The target is a BrnT family toxin from Fuerstiella.

Target sequence: MSWDSIIWDFEAGGNVDKVHEHGLTQDDVENALIDPVSHGISRSSGRDIIWGFALDGRLIAVPYDEIDEFTVKPVTAWYDED

Starting antibody Fv, numbered sequentially along each chain: VH: QVQLQESGPGLVKPSETLSLTCTVSGGSVSSSRYDWGWIRQPPGKGLEWIGSIDNSGNTNYNPSLKSRVTISVDTSKNQFSLKMNSMTAADTAVYYCARGKRPTNSPDLEFLDIPFDYWGQGTLVTVSS VL: QSALTQPPSVSGAPGQRVAISCTGSSANTKVQLAFHWYQQLPRTAPKLLIYGSRNRASGVPDRFSGSQSGTSASLVITGLQPEDEADYFCQSFDSSLRATVFGTGTKVTVL

Predicted structure:
Amino acid sequence: MSWDSIIWDFEAGGNVDKVHEHGLTQDDVENALIDPVSHGISRSSGRDIIWGFALDGRLIAVPYDEIDEFTVKPVTAWYDED
Amino acid sequence: QVQLQESGPGLVKPSETLSLTCTVSGGSVSSSRYDWGWIRQPPGKGLEWIGSIDNSGNTNYNPSLKSRVTISVDTSKNQFSLKMNSMTAADTAVYYCARGKRPTNSPDLEFLDIPFDYWGQGTLVTVSS
Amino acid sequence: QSALTQPPSVSGAPGQRVAISCTGSSANTKVQLAFHWYQQLPRTAPKLLIYGSRNRASGVPDRFSGSQSGTSASLVITGLQPEDEADYFCQSFDSSLRATVFGTGTKVTVL
Repeated sequence: MSWDSIIWDFEAGGNVDKVHEHGLTQDDVENALIDPVSHGISRSSGRDIIWGFALDGRLIAVPYDEIDEFTVKPVTAWYDED
Repeated sequence: QVQLQESGPGLVKPSETLSLTCTVSGGSVSSSRYDWGWIRQPPGKGLEWIGSIDNSGNTNYNPSLKSRVTISVDTSKNQFSLKMNSMTAADTAVYYCARGKRPTNSPDLEFLDIPFDYWGQGTLVTVSS
Repeated sequence: QSALTQPPSVSGAPGQRVAISCTGSSANTKVQLAFHWYQQLPRTAPKLLIYGSRNRASGVPDRFSGSQSGTSASLVITGLQPEDEADYFCQSFDSSLRATVFGTGTKVTVL
């Protein structure tokens, strides 16, 4: 895995809360980030998004910010199923 | 199952425009699940992505070719097409059309690493006087 | 950078293991990439083998496997068979070009 660090914000309204609101865990998000199947870019915001699998094997989308070349901060995550 | 078939001239004169069409059967070019791409391969050489189009008409082009390439879709004929201007001998290649599977159908998303899961058989285009 | 770097050729005897590398440009600021792999038999169109670095396409035998590490990837063929003699191409995203790119290709020869 190329990223050394994944930043989690445990304060109210931080990315941990945002991920949990969608029924996902930090471990689900980290699994997708270390083994992505696709990368996309939002046309409206310009933000990078990785697709990968949650631990249950379902496809999830993870928008993120690159803090530096070794550090990523997930913004949120959701199941992105057909 | 989906099938793709390239059609168009096999010989193009230098400086003229190449026009190729890909006919899709067993699937729909209107599907929000897929991108439709053109890839070429000079004889004995590797693959070069030319560009892709989604069901909404958003296009992405290889920057090295962008100034002379147009990709379009015709939903009434279930086809998508390639036009490439100012052809030279360096453009001699087998031209493939291919289907790329998007991970999601959201129209807000642009994908540039789509795997191409079905390919046409390819058509050789020779640029010669 | 318009292409991913692959060795021009690799060879092995039937039953052996071969590995094919695919290396992106060091100028790419994205360090986590998804890689796809294609097999091209003589005078045929490419066929998708591996997508998202390690996921086998439908009907692909499990002797084909893939992995990735940052800007590079590997395709491994175990139990090499005569019908595996083909050209193999990787594909990935190049963030500096904002384009999809293919590798230079590797010819696998079965001895």

All structures and binding effects described here are computed predictions; none has been measured.

The first mutant carries H:N58W and H:D113N (H: and L: mark the antibody's heavy and light chains; target residues have no prefix). H:N58, in CDR-H2, rests against R43, while H:D113, in CDR-H3, hydrogen-bonds to S38 and the backbone of H39. Predicted recognition of the target is poorer, and the starting design remains the running best. No reliable bound structure emerges, so the loss cannot be traced to either swap.

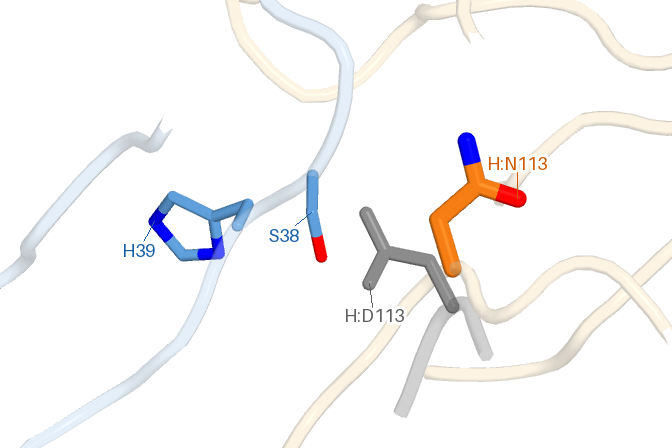
H:D113N beside S38 and H39, with the old side chain in gray, the new one in orange and target residues in blue. In every panel, a dashed line is a polar contact in that particular model; the text counts only contacts that most of the models share.

The next mutant combines H:P103F, H:D113Y and L:R54H. In CDR-H3, H:P103 touches S38 and W51, and H:D113 holds S38 and H39; in CDR-L2, L:R54 forms a salt bridge with D35. After these swaps, the computed affinity is much higher, and all three enter the running best. H:F103 covers V37, S38, W51 and L59, H:Y113 bonds through its backbone to S38 and H39, and L:H54 hydrogen-bonds to D35. Fuller coverage of a largely nonpolar patch by the phenyl ring is a plausible cause, although no swap is tested alone.

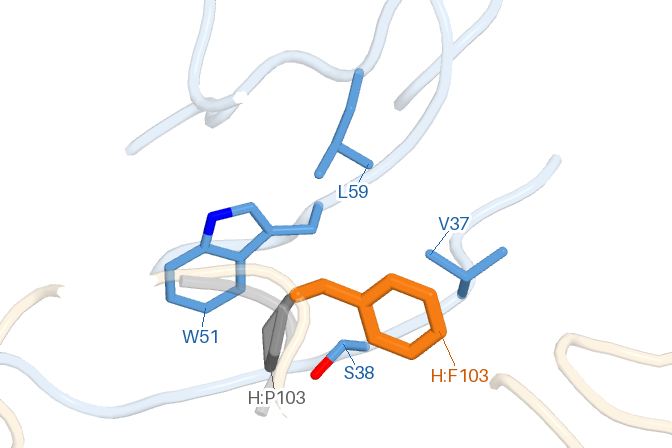
H:P103F among target residues V37, S38, W51 and L59.

H:T104N, H:N105T and L:S95I come together. H:T104 lies on W51 and hydrogen-bonds to D80, H:N105 bonds to the backbone of D82, and L:S95 in CDR-L3 grazes I41. Modelled with the target, this mutant appears a much weaker binder. Its placement is uncertain, so disruption of the polar contacts near the target's C-terminus is only a conjecture.

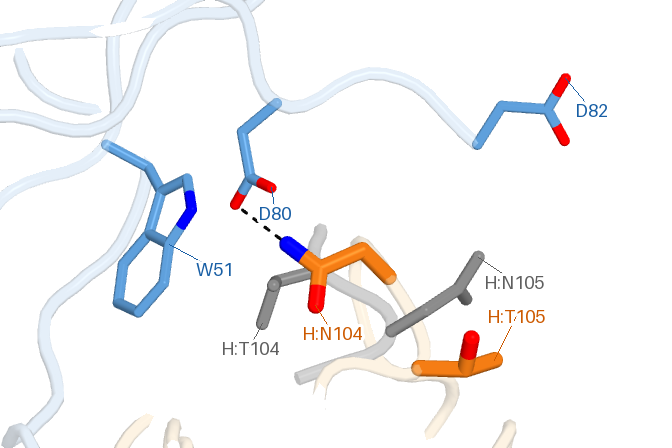
H:T104N and H:N105T with target residues W51, D80 and D82.

Another mutant pairs H:L109Y with L:T29K. H:L109, in CDR-H3, leans on W51 and makes a backbone hydrogen bond to R43; L:T29, in CDR-L1, just reaches E69. The computed verdict is strongly detrimental. The tyrosine contacts S42, I49 and W51 but lacks the bond to R43, and neighboring H:D108 loses its packing against R43 and S44. The lysine only brushes S2. The larger ring may displace this stretch of the loop.

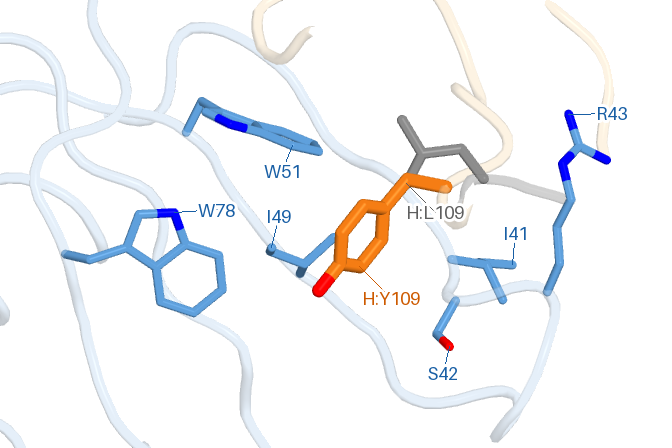
H:L109Y near target residues S42, R43, I49 and W51.

H:D108L and H:F111W alter the same loop. H:D108 hydrogen-bonds to S42 and S44 and pairs backbones with R43, while H:F111 packs against I41 and pairs with its backbone. In this mutant, recognition is predicted to be far poorer, and no dependable pose is found. Leucine cannot accept hydrogen bonds from the serines as a carboxylate does, which may matter, but so may the bulk of the tryptophan.

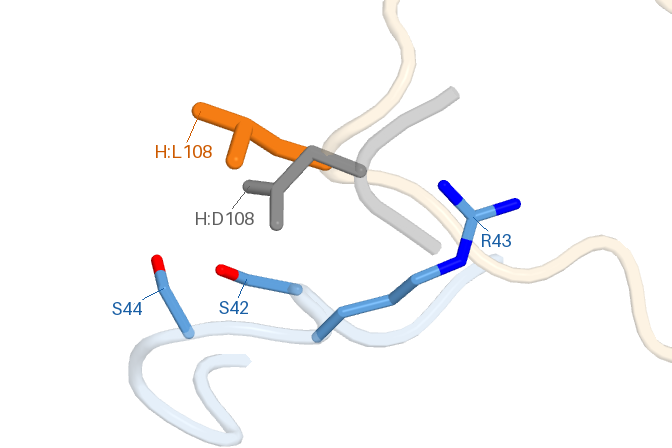
H:D108L at target residues S42, R43 and S44.

The swaps H:F103N, L:T29G and L:G52R follow. H:F103 covers the patch around V37, W51 and L59, whereas L:T29 lightly touches E69 and L:G52 skims D35, P36 and V37. After these swaps, the expected affinity is much lower. The model settles on no clear complex. A small amide seems ill suited to that nonpolar patch, though an arginine in place of glycine could also crowd the interface.

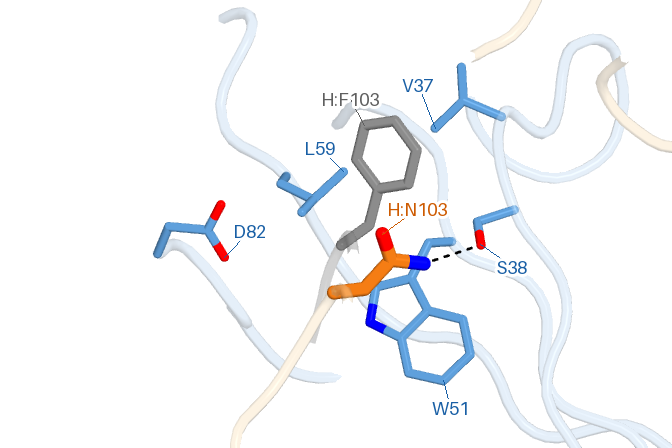
H:F103N with target residues V37, S38, W51, L59 and D82.

The next combination is H:R33K, H:E110L and L:H36M. H:R33, in CDR-H1, forms a salt bridge with D82; H:E110 pairs backbones with I41 and lies against R43; L:H36 has marginal contact with V37. The modelled mutant looks a far weaker binder. The leucine and methionine keep their predecessors' contacts, but the lysine finds no lasting partner and H:N105 loses its bond to D82. Either the release of D82 or the removal of a negative charge beside R43 could contribute.

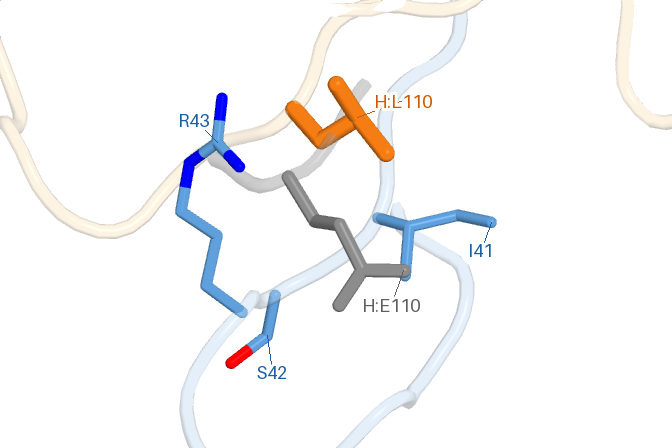
H:E110L alongside target residues I41, S42 and R43.

H:L109F is paired with H:Y113H. The leucine contacts W51 and R43, and the tyrosine rests on H39 while its backbone bonds to S38 and H39. The prediction rates the pair inconsequential, and the running best stands. Both new residues preserve these contacts; the phenylalanine adds I49, while H:D108 loses its packing against S44. The hydrogen bonds at H:113 belong to the main chain, which may be why a different ring can keep them.

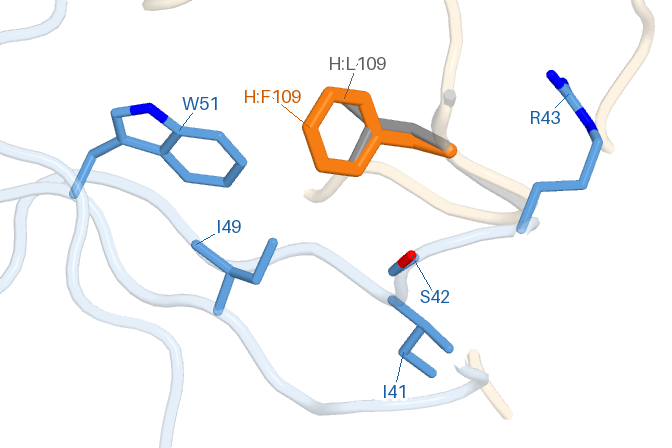
H:L109F in the double mutant, with target residues R43, I49 and W51.

H:L109F is then made alone, replacing the leucine on W51 while H:Y113 stays. Predicted recognition is far poorer, with no trustworthy pose to inspect. The contrast with the preceding mutant suggests that histidine at H:113 offsets the cost of phenylalanine at H:109, but the contacts do not show how.

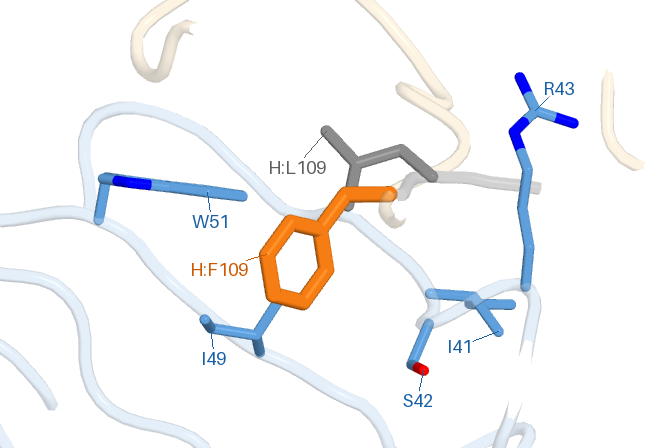
H:L109F alone, with target residues I41, S42, R43, I49 and W51.

L:N55R changes a CDR-L2 asparagine that scarcely reaches V37. After this swap, the predicted affinity is higher, and the mutant becomes the running best. The arginine forms a salt bridge with D35 and lies against V37 and F53. Elsewhere, L:K30 gains a salt bridge with E66 and H:N105 loses its bond to D82. Arginine probably suits this site because its long stem can cover nonpolar surface while its charged tip meets the acid.

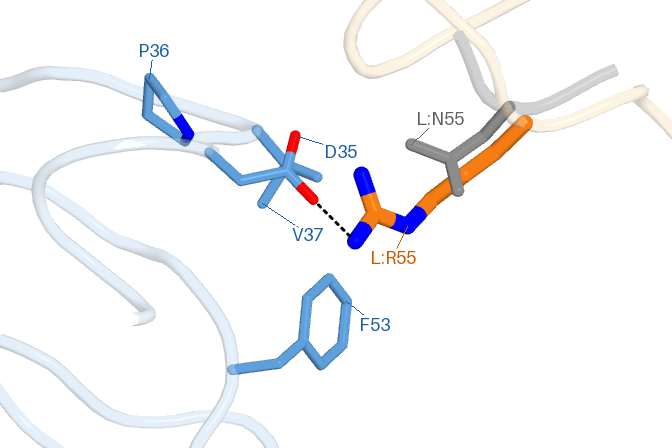
L:N55R beside target residues D35, P36, V37 and F53.

With L:R55 in place, H:L109F again replaces the leucine that touches W51 and bonds to R43. In the modelled complex, the mutant seems a much weaker binder. The ring reaches S42, I49, W51 and W78, and the backbone bond survives. However, H:F103 loses W51, and H:D108 no longer packs against R43 and S44. The ring apparently gains its contacts at the expense of other residues in the loop.

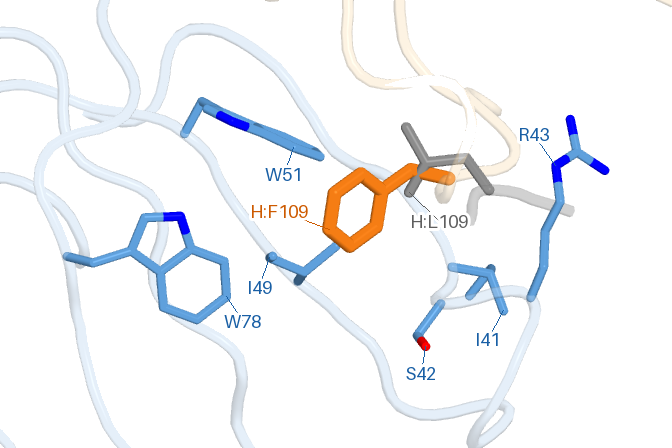
H:L109F among target residues S42, R43, I49, W51 and W78.

The next mutant joins H:R33K to L:S95R. In the current complex, H:R33 only grazes D82, and L:S95 has no consistent partner. The computed verdict is beneficial, and both swaps pass into the running best. H:K33 rests against D82, and L:R95 forms a salt bridge with D48. CDR-L1 also shifts its contacts, gaining M1 and backbone bonds to S2 while losing the bridge to E66. The new charge pair is an appealing explanation, but its share cannot be separated from that of the lysine.

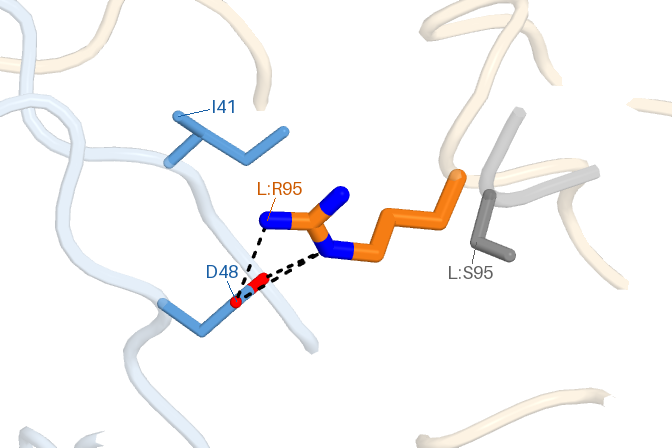
L:S95R with target residues I41 and D48.

H:F111H is combined with the framework swap L:Y51P. H:F111 holds I41 through both packing and backbone pairing, and L:Y51 sits against V37. In this mutant, modelled recognition is poorer. The histidine leaves I41 for S38 and W51, the proline makes no stable contact, and H:L109 loses its bond to R43. CDR-H3 may have slipped along the target strand, and proline could also distort the approach to CDR-L2.

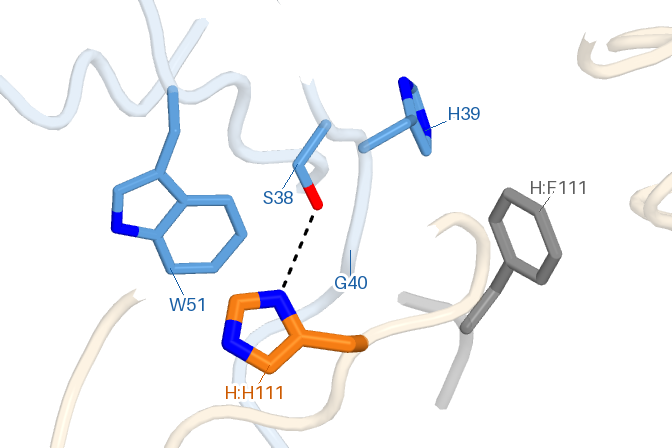
H:F111H near target residues S38, H39, G40 and W51, with the old binder laid onto the new pose.

H:Y113W enlarges the ring that lies on H39, at a position whose backbone bonds to S38 and H39. After the swap, the computed affinity is lower. Both backbone bonds persist, but the tryptophan packs against S38 instead of H39, while L:A34 loses V37 and L:T29 its bond to S2. The indole may be too large for the place that tyrosine and histidine both occupy.

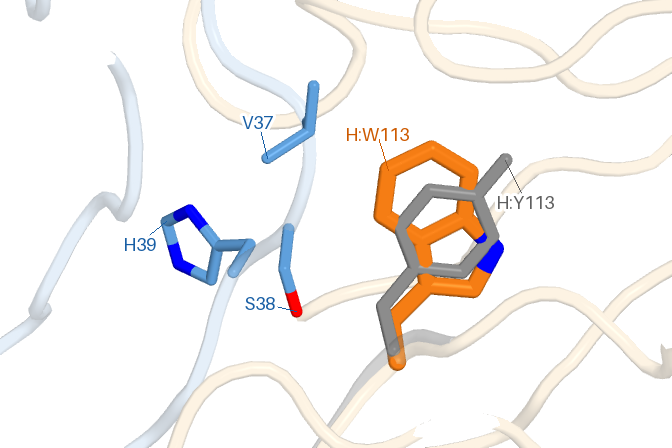
H:Y113W beside target residues V37, S38 and H39.

Another mutant carries H:L109Y, H:L112G and L:R55I. Both leucines touch W51, and L:R55 pairs with D35 while resting on F53. Modelled with the target, it appears a far weaker binder. The tyrosine moves to S42 and I49 and the glycine barely reaches H39, so neither covers W51. The isoleucine keeps F53 but cannot form the salt bridge. Any of these losses could contribute.

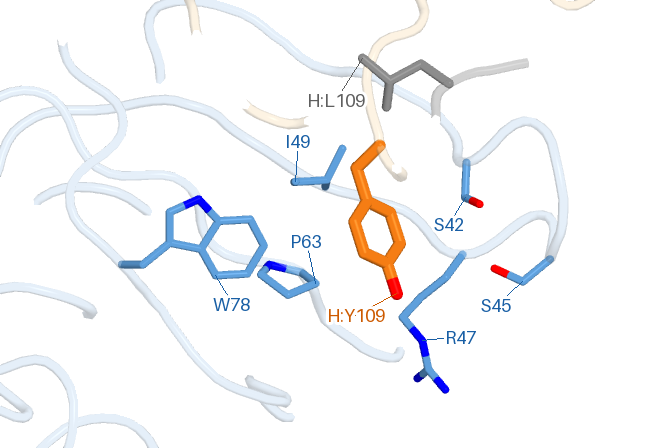
H:L109Y near target residues S42, R47, I49 and W78, with the old binder laid onto the new pose.

H:L109Y is next made by itself, at the leucine that contacts W51 and R43. The prediction judges it strongly detrimental. The tyrosine touches S42, I49 and W51, but its backbone bond to R43 disappears, as do the bond from H:D108 to the backbone of S44 and the pairing of H:F111 with I41. This swap is thus enough for a large predicted loss, probably because accommodating the ring pulls the loop out of alignment.

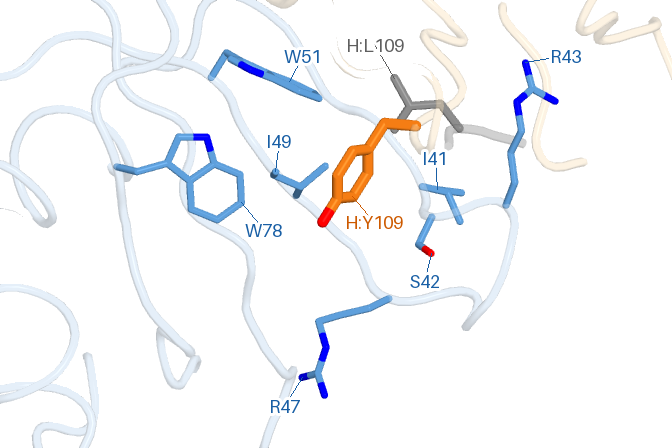
H:L109Y with target residues I41, S42, R43, I49 and W51.

H:T104Y accompanies H:L109V. Both original residues lie on W51; the threonine also hydrogen-bonds to D80, and the leucine's backbone to R43. In this mutant, recognition is expected to be far poorer. The valine keeps the leucine's contacts, while the tyrosine retains W51 but loses the bond to D80. Although H:N105 now bonds to D80, H:F103 loses L59 and H:F111 its packing against I41. Extra bulk at H:104 may unsettle the loop, but a cost from the shorter valine cannot be excluded.

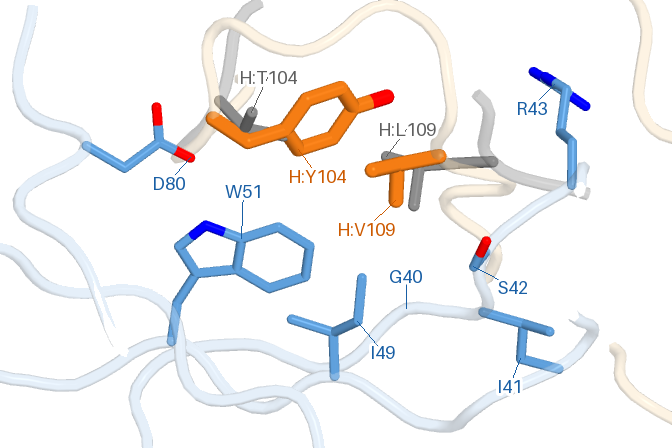
H:L109V and H:T104Y with target residues I41, R43, W51 and D80.

H:D108Y, H:I114S and L:H54Y are made together. H:D108 hydrogen-bonds along S42, R43 and S44, H:I114 brushes S38, and L:H54 bonds to D35. After these swaps, the predicted affinity is much lower, and the bound arrangement is unresolved. As with H:D108L, loss of the small carboxylate is a reasonable suspect, though both mutants carry other swaps.

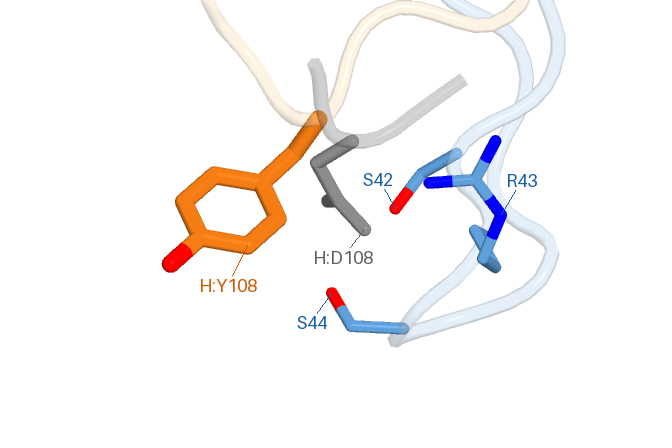
H:D108Y at target residues S42, R43 and S44, with the mutant laid onto the earlier design's pose.

The overall best design carries H:R33K, H:P103F, H:D113Y, L:R54H, L:N55R and L:S95R. It is predicted to bind far better than the starting antibody, and its interface is modelled with confidence.

Final sequence: VH: QVQLQESGPGLVKPSETLSLTCTVSGGSVSSSKYDWGWIRQPPGKGLEWIGSIDNSGNTNYNPSLKSRVTISVDTSKNQFSLKMNSMTAADTAVYYCARGKRFTNSPDLEFLYIPFDYWGQGTLVTVSS VL: QSALTQPPSVSGAPGQRVAISCTGSSANTKVQLAFHWYQQLPRTAPKLLIYGSHRRASGVPDRFSGSQSGTSASLVITGLQPEDEADYFCQSFDRSLRATVFGTGTKVTVL

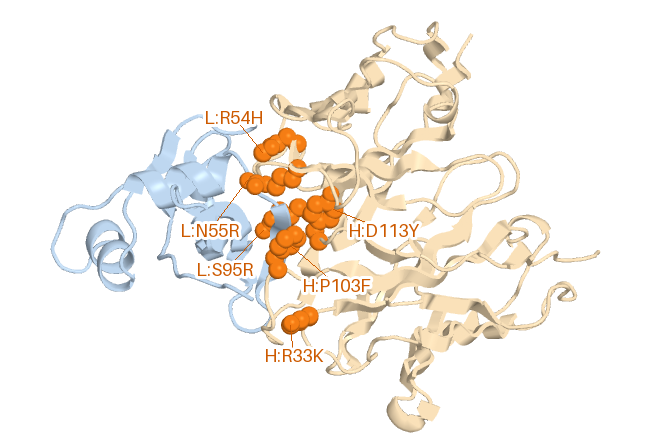
The whole final complex, with the target in pale blue, the binder in pale orange and the side chains that differ from the start as orange spheres.

The predictions favor a binder whose CDR-H3 runs along the target from S38 to S44, held by backbone hydrogen bonds to H39, I41 and R43, with side chains that preserve this alignment. The best-supported choices are leucine at H:109 against W51 and a single ring, such as tyrosine, at H:113 against H39. Combined swaps also point, less directly, to phenylalanine at H:103 over V37, W51 and L59, threonine at H:104 beside D80, aspartate at H:108 for S42 and S44, glutamate at H:110 near R43, and phenylalanine at H:111 on I41.

Around this core, the models favor light-chain partners for the target's acids: arginine at L:55 for D35 and, on evidence shared with other swaps, histidine at L:54 for D35 and arginine at L:95 for D48. They disfavor tryptophan at H:113 and aromatic residues at H:109, where phenylalanine is tolerated only alongside H:Y113H. On this target, a larger side chain tends to help predicted binding when it reaches open surface or a complementary charge, and to hurt when it disturbs the seating of CDR-H3.